User: The site on NusB, a transcription antitermination protein from Gammaproteobacteria, mixes oily and aromatic side chains with amides and charges. How can a minibinder cover such a surface when burying polar groups costs them their water?

Target: MGKKSEKFERFSGKGRTGTRQLLLQVLYQHQMNKDDLETLLKQSLKIKEFSRIDQDYYQILLKEVLENRDQIDEMTLKYLDRPIEQVDPIEKAIIWIAASEILFHRDVPVPVVINEAVELAKVFGAEGSYQFVNAVLDALKTDHS

Starting binder: SITEELKRVLKFVFGKVGKGDLVDAIFSLSTLKEKVELTEEKFEELSENYEIPDVDVIAVRLVLQKAQHELKNQ

Predicted complex (target, then binder):
Amino acid sequence: MGKKSEKFERFSGKGRTGTRQLLLQVLYQHQMNKDDLETLLKQSLKIKEFSRIDQDYYQILLKEVLENRDQIDEMTLKYLDRPIEQVDPIEKAIIWIAASEILFHRDVPVPVVINEAVELAKVFGAEGSYQFVNAVLDALKTDHS
Amino acid sequence: SITEELKRVLKFVFGKVGKGDLVDAIFSLSTLKEKVELTEEKFEELSENYEIPDVDVIAVRLVLQKAQHELKNQ
Repeated sequence: MGKKSEKFERFSGKGRTGTRQLLLQVLYQHQMNKDDLETLLKQSLKIKEFSRIDQDYYQILLKEVLENRDQIDEMTLKYLDRPIEQVDPIEKAIIWIAASEILFHRDVPVPVVINEAVELAKVFGAEGSYQFVNAVLDALKTDHS
Repeated sequence: SITEELKRVLKFVFGKVGKGDLVDAIFSLSTLKEKVELTEEKFEELSENYEIPDVDVIAVRLVLQKAQHELKNQ
């Protein structure tokens, strides 16, 4: 494992991958319970896995998703094959995370962002979720890269 | 179904630590509510006694959240 591997792993390593996984859990909760940013952050401090993630990146992404959720939905709407209200909450959370990274974290390589989102969909989504997530994010990348 | 998803996730996670028998016990119960309640109890015990990968902990939490949401809509 050379320095080139460590550089790639910095953007997609366990700290950042774990960050996205925990964000998925919390953003699913948000959709169900409508908890605000302050409540979600306080609850996150009690989650055992929080100590093993990139905590600064977690807080930045969570804030950005919640502040820009409606904008992200609007920007991704034309790429959906169904009404946004019918998109699986897991798929929606993954798209929120990845779209925020594509739109607001230009220093993160877009191929890394999309790969991480697809892996989340494979692990946590339904059959076919990863193809849907990939199609939406690839279209977003093309229009905003 | 959420019941089938719960079973799949629990078989994967509990099976990794040799506790597939707990999944059998959970799925011997007749209602989703009973399955969820026993799952919460047994997973807490499991996570105290075994090292469970973070991704698997999150998978269990997510499927339990889905099951609880389903129960609220019944």

Model: The starting binder uses its fourth helix, which runs from the target's charged E49 and R52, past Q21, Q25 and F124, to Y28 and M32. Every structure and binding verdict here comes from computation rather than experiment. Each variant is compared with the baseline, the best design so far.

User: What does V57N do?

Model: It is expected to hurt badly. Binder V57 rests against target E49, and with asparagine the binder has no reliable placement. Lost nonpolar contact or asparagine's weaker taste for helices may be responsible.

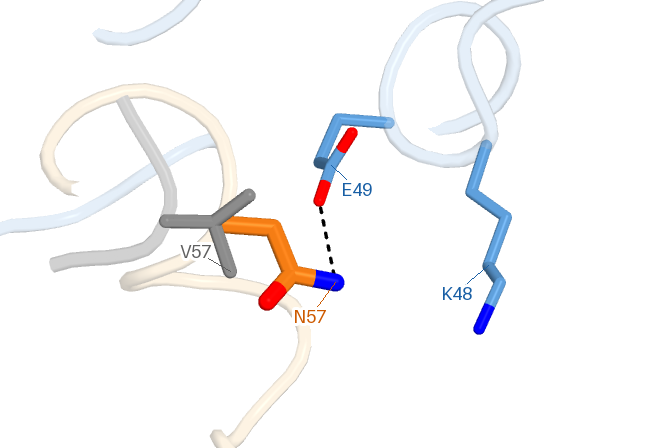
Binder V57N beside target K48 and E49, with the old side chain gray, the new one orange and target residues blue. Here and below, any dashes link polar atoms that lie close in one sampled model; a bond that most other predictions lack is treated as absent in the text.

User: And R61T?

Model: This variant greatly underperforms in silico. Binder R61 lies against target Q25, hydrogen-bonds to it and forms a salt bridge with E49. Threonine is probably too short to span them, and no dependable complex emerges.

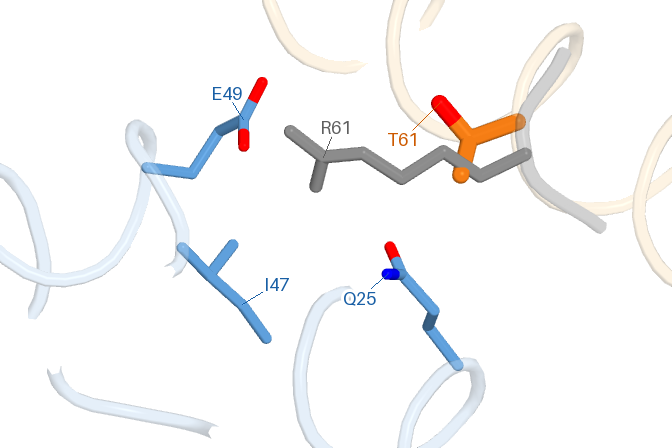
Binder R61T with target Q25, I47 and E49.

User: What about R61Y?

Model: It is a far poorer predicted binder, again with an uncertain placement. Bulk alone apparently cannot replace arginine's flexible, charged reach toward target Q25 and E49.

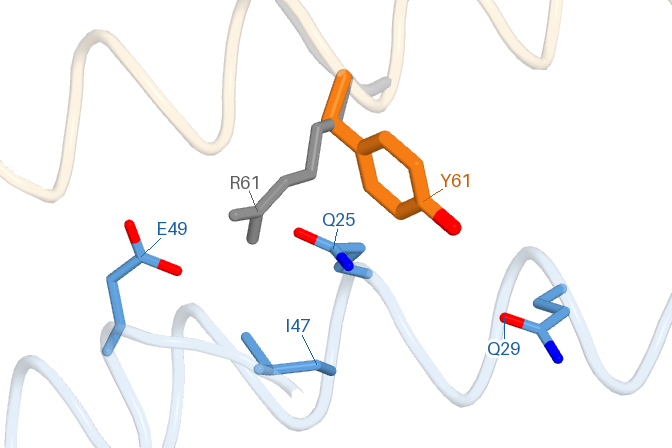
Binder R61Y, laid onto the baseline's pose, with target Q25, Q29, I47 and E49.

User: How does I58G fare?

Model: It underperforms severely in silico. Binder I58 sits against target Q21 and F124, whereas the variant finds no convincing fit. Glycine removes the side chain and may also loosen the helix.

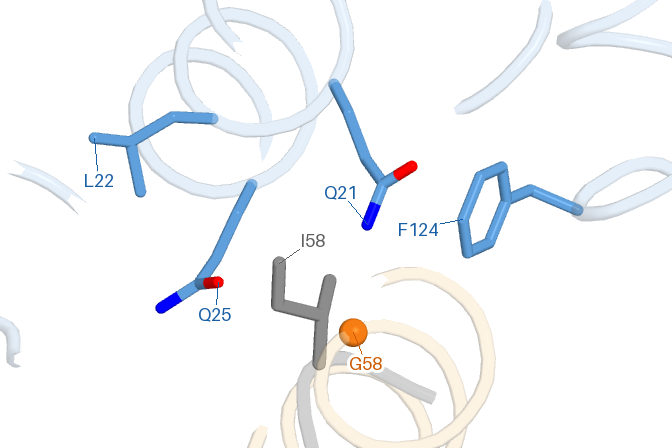
Binder I58G with target Q21, L22, Q25 and F124.

User: And D54N?

Model: The replacement is expected to hurt. Binder D54 forms a salt bridge with target R52 but sits against the like-charged E49. Asparagine still touches E49 and trades the bridge for a hydrogen bond. Binder V55 also loses target Q21, and binder R61 its hydrogen bond to Q25. Removing the repulsion seems insufficient to cover these losses.

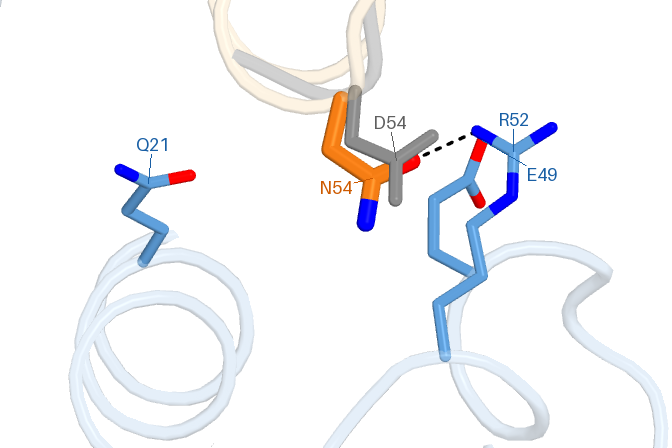
Binder D54N with target Q21, E49 and R52.

User: What about L62M with K72N?

Model: Together they make a poorer predicted binder. Binder L62 nestles among target L24, Q25, Y28, I90 and F124, and methionine keeps all but I90. Binder position 72 has no lasting target contact either way, which casts suspicion on methionine, though this pair cannot establish that.

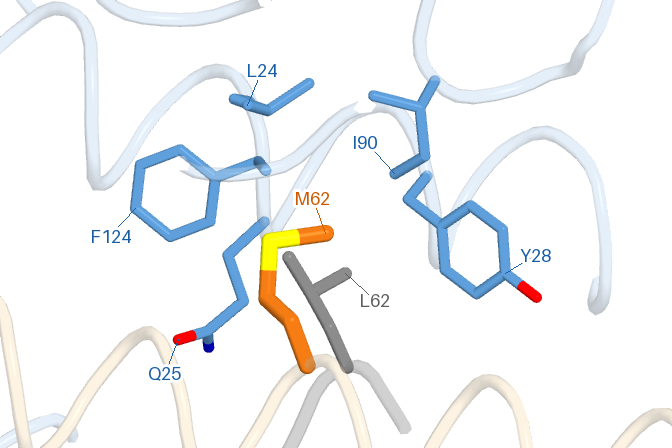
Binder L62M with target L24, Q25, Y28, I90 and F124.

User: How does D54I fare?

Model: It outperforms in silico and becomes the baseline. Isoleucine lies against target E49 and R52, and backbone hydrogen bonds appear from binder S47, I52 and V55 to target K48, R52 and Q21, respectively. The salt bridges of binder positions 54 and 61 both vanish. A nonpolar group plausibly suits the carbon stems of the target's charged residues.

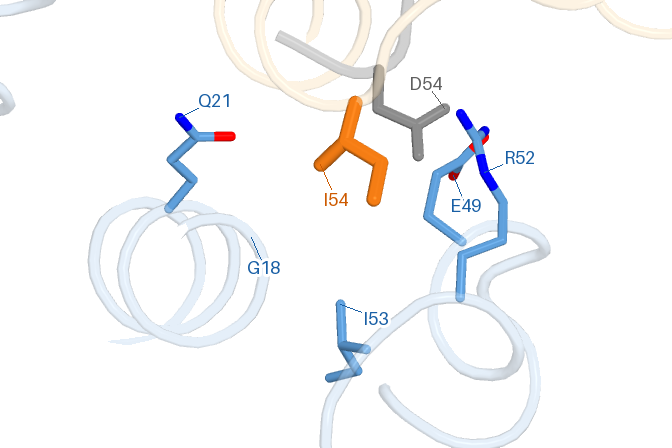
Binder D54I with target G18, Q21, E49, R52 and I53.

User: And S47T with L62I?

Model: Predicted binding is about unchanged, so neither is kept. Binder T47 only grazes target K48, losing the backbone hydrogen bond, while I62 retains leucine's partners except target Y28. Binder R61 regains its salt bridge with target E49 but loses its hydrogen bond to Q25, among other changes that may cancel out.

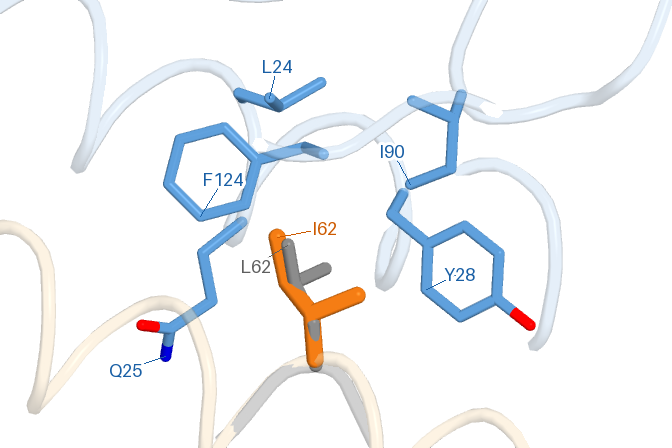
Binder L62I with target L24, Q25, Y28, I90 and F124.

User: What does A59L do?

Model: It ties with the baseline in silico and is left behind. Binder A59 hardly reaches target F124, while leucine settles against it, yet the added contact brings no evident benefit.

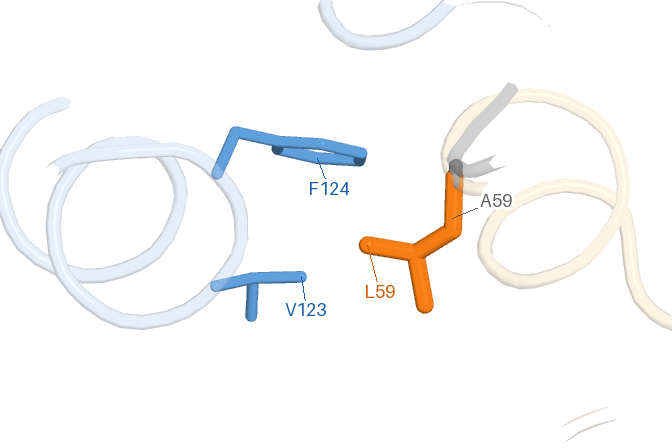
Binder A59L with target V123 and F124.

User: What about I58V with Q65I?

Model: This variant is a better predicted binder, and both replacements join D54I in the baseline. Valine keeps isoleucine's contacts with target Q21, L22, Q25 and F124. Binder position 65 shifts from target Q25 and Y28 to Y28, Q29 and M32, where the ring and methionine plausibly welcome an oily neighbor. Elsewhere, binder E51 gains target R52, binder I54 gains L22, and binder R61 exchanges its Q25 hydrogen bond for the E49 salt bridge. Neither replacement can take the credit alone.

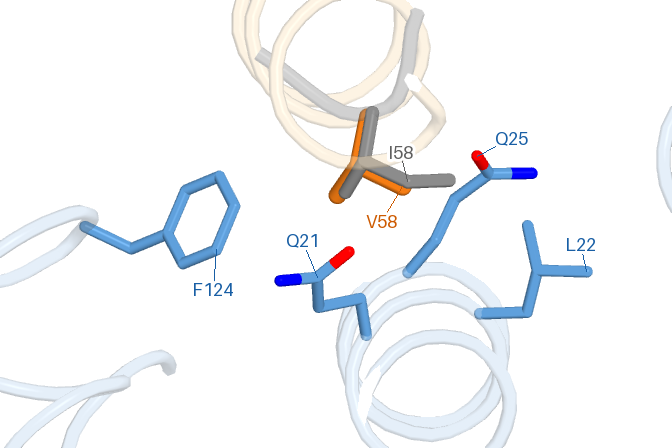
Binder I58V with target Q21, L22, Q25 and F124.

User: And S47E?

Model: It is expected to make little difference, so serine stays. Binder S47 now just brushes target K48. Glutamate makes fuller contact but approaches the target's negative E49, perhaps offsetting the gain.

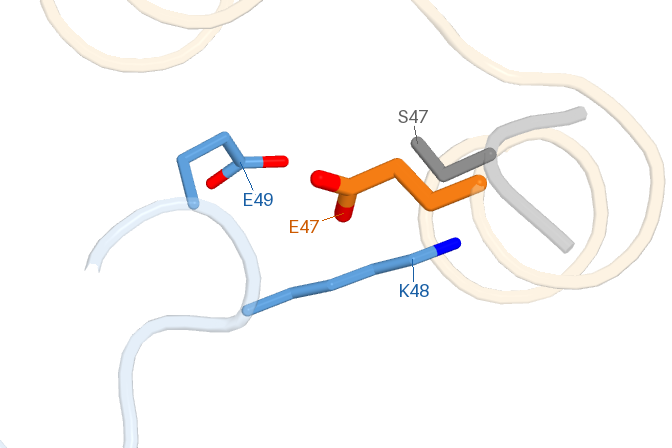
Binder S47E with target K48 and E49.

User: How does V58L with K66H fare?

Model: The pair underperforms heavily in silico. Leucine loses valine's contact with target L22, while histidine touches target Y28 as lysine does. Binder I54 moves from target G18 to G13, and binder V55 loses its backbone hydrogen bond to Q21. Leucine's shape may displace the helix, but K66H could contribute.

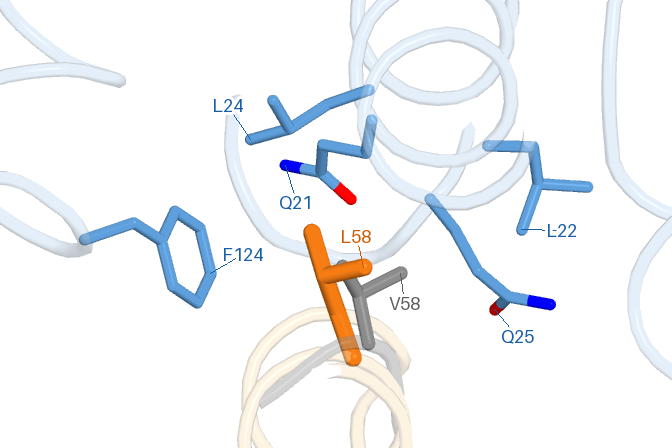
Binder V58L with target Q21, L22, L24, Q25 and F124.

User: What about L62M alone?

Model: It is expected to hurt. Methionine keeps target Q25, Y28, I90 and F124 and adds L24, so the contacts do not explain the result. The cost of ordering a more flexible side chain would fit both methionine variants.

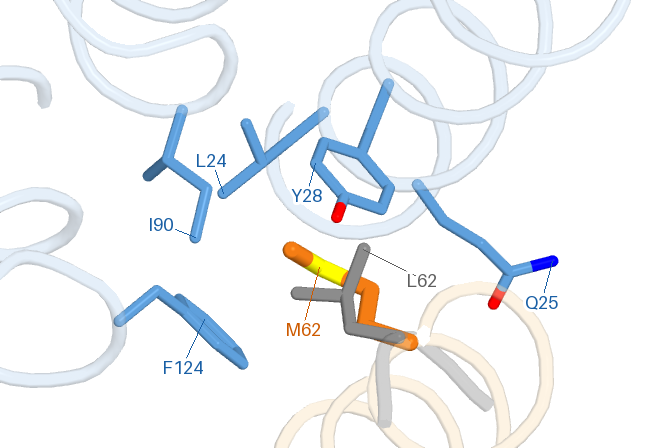
Binder L62M among target L24, Q25, Y28, I90 and F124.

User: And L29K with A59L?

Model: They leave predicted binding about level, and the baseline stands. Binder position 29, in a loop, makes no persistent target contact before or after. Binder L59 again turns a glancing touch on target F124 into a fuller one, without apparent reward.

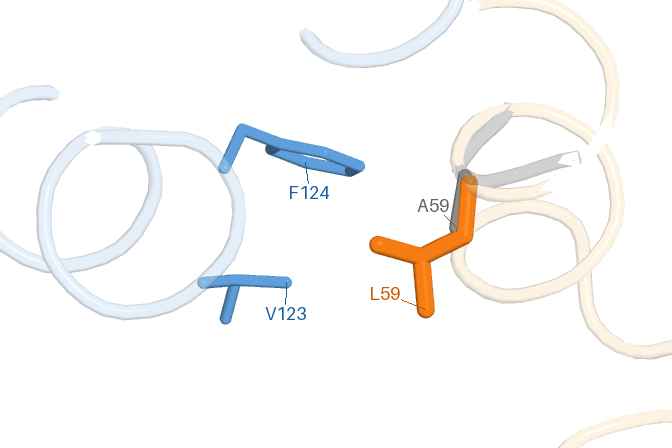
Binder A59L beside target V123 and F124.

User: What does I54H do?

Model: It gives a poorer predicted binder. Binder I54 touches target G18, L22, E49 and R52. Histidine hydrogen-bonds to the G18 backbone and gains Q21, but gives up L22 and R52. The backbone hydrogen bonds of binder I52 and V55 also disappear, suggesting that an aliphatic side chain seats this end of the helix better.

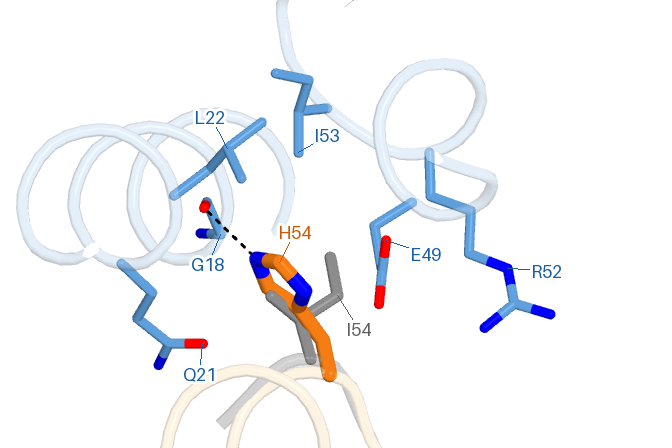
Binder I54H with target G18, Q21, L22, E49, R52 and I53.

User: And V55A?

Model: In silico it performs much like the baseline, which keeps valine. Alanine loses the packing against target Q21 and F124 but preserves the backbone hydrogen bond to Q21, so the larger side chain appears dispensable.

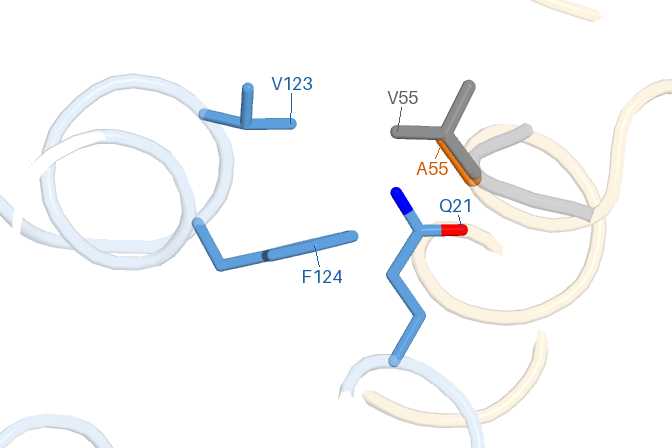
Binder V55A with target Q21, V123 and F124.

User: How does V58Y fare?

Model: It is expected to hurt greatly. Tyrosine meets the same target Q21, L22, Q25 and F124, but binder E51 and I52 lose their contacts with target R52, and binder I54 loses G18. New contacts elsewhere, including target S12 and V123, suggest that the bulky ring pushes the helix out of position.

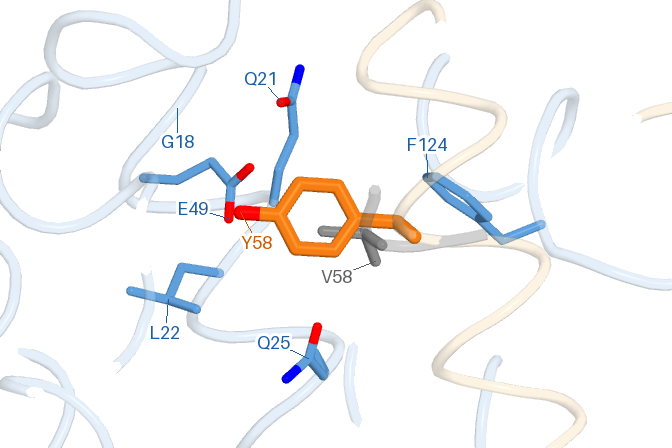
Binder V58Y with target G18, Q21, L22, Q25, E49 and F124.

User: Which design is best overall?

Model: The one carrying D54I, I58V and Q65I, a far better predicted binder than the start, with a confidently modelled interface.

Final binder: SITEELKRVLKFVFGKVGKGDLVDAIFSLSTLKEKVELTEEKFEELSENYEIPIVDVVAVRLVLIKAQHELKNQ

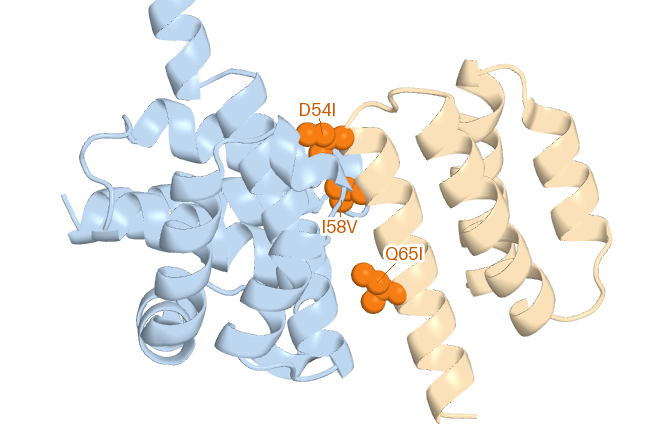
The whole final complex, with the target pale blue, the binder pale orange and side chains that differ from the start as orange spheres.

User: What does this target want from a binder?

Model: The predictions favor a helix with a closely fitted aliphatic face. On the binder, that means isoleucine at 54 against target E49 and R52, a compact beta-branched residue such as valine at 58 against L22 and F124, and leucine or possibly isoleucine at 62 against I90 and F124. Isoleucine at 65, by target Y28 and M32, is favored in combination with valine at 58. Binder V57 and R61 are worth keeping beside target E49, while the replacements tried at binder 47, 55 and 59 matter little.

They disfavor the polar residues tried at binder 54 and 57, threonine or tyrosine at 61, methionine at 62, and glycine, tyrosine or possibly leucine at 58. Fit appears to matter more than added contact.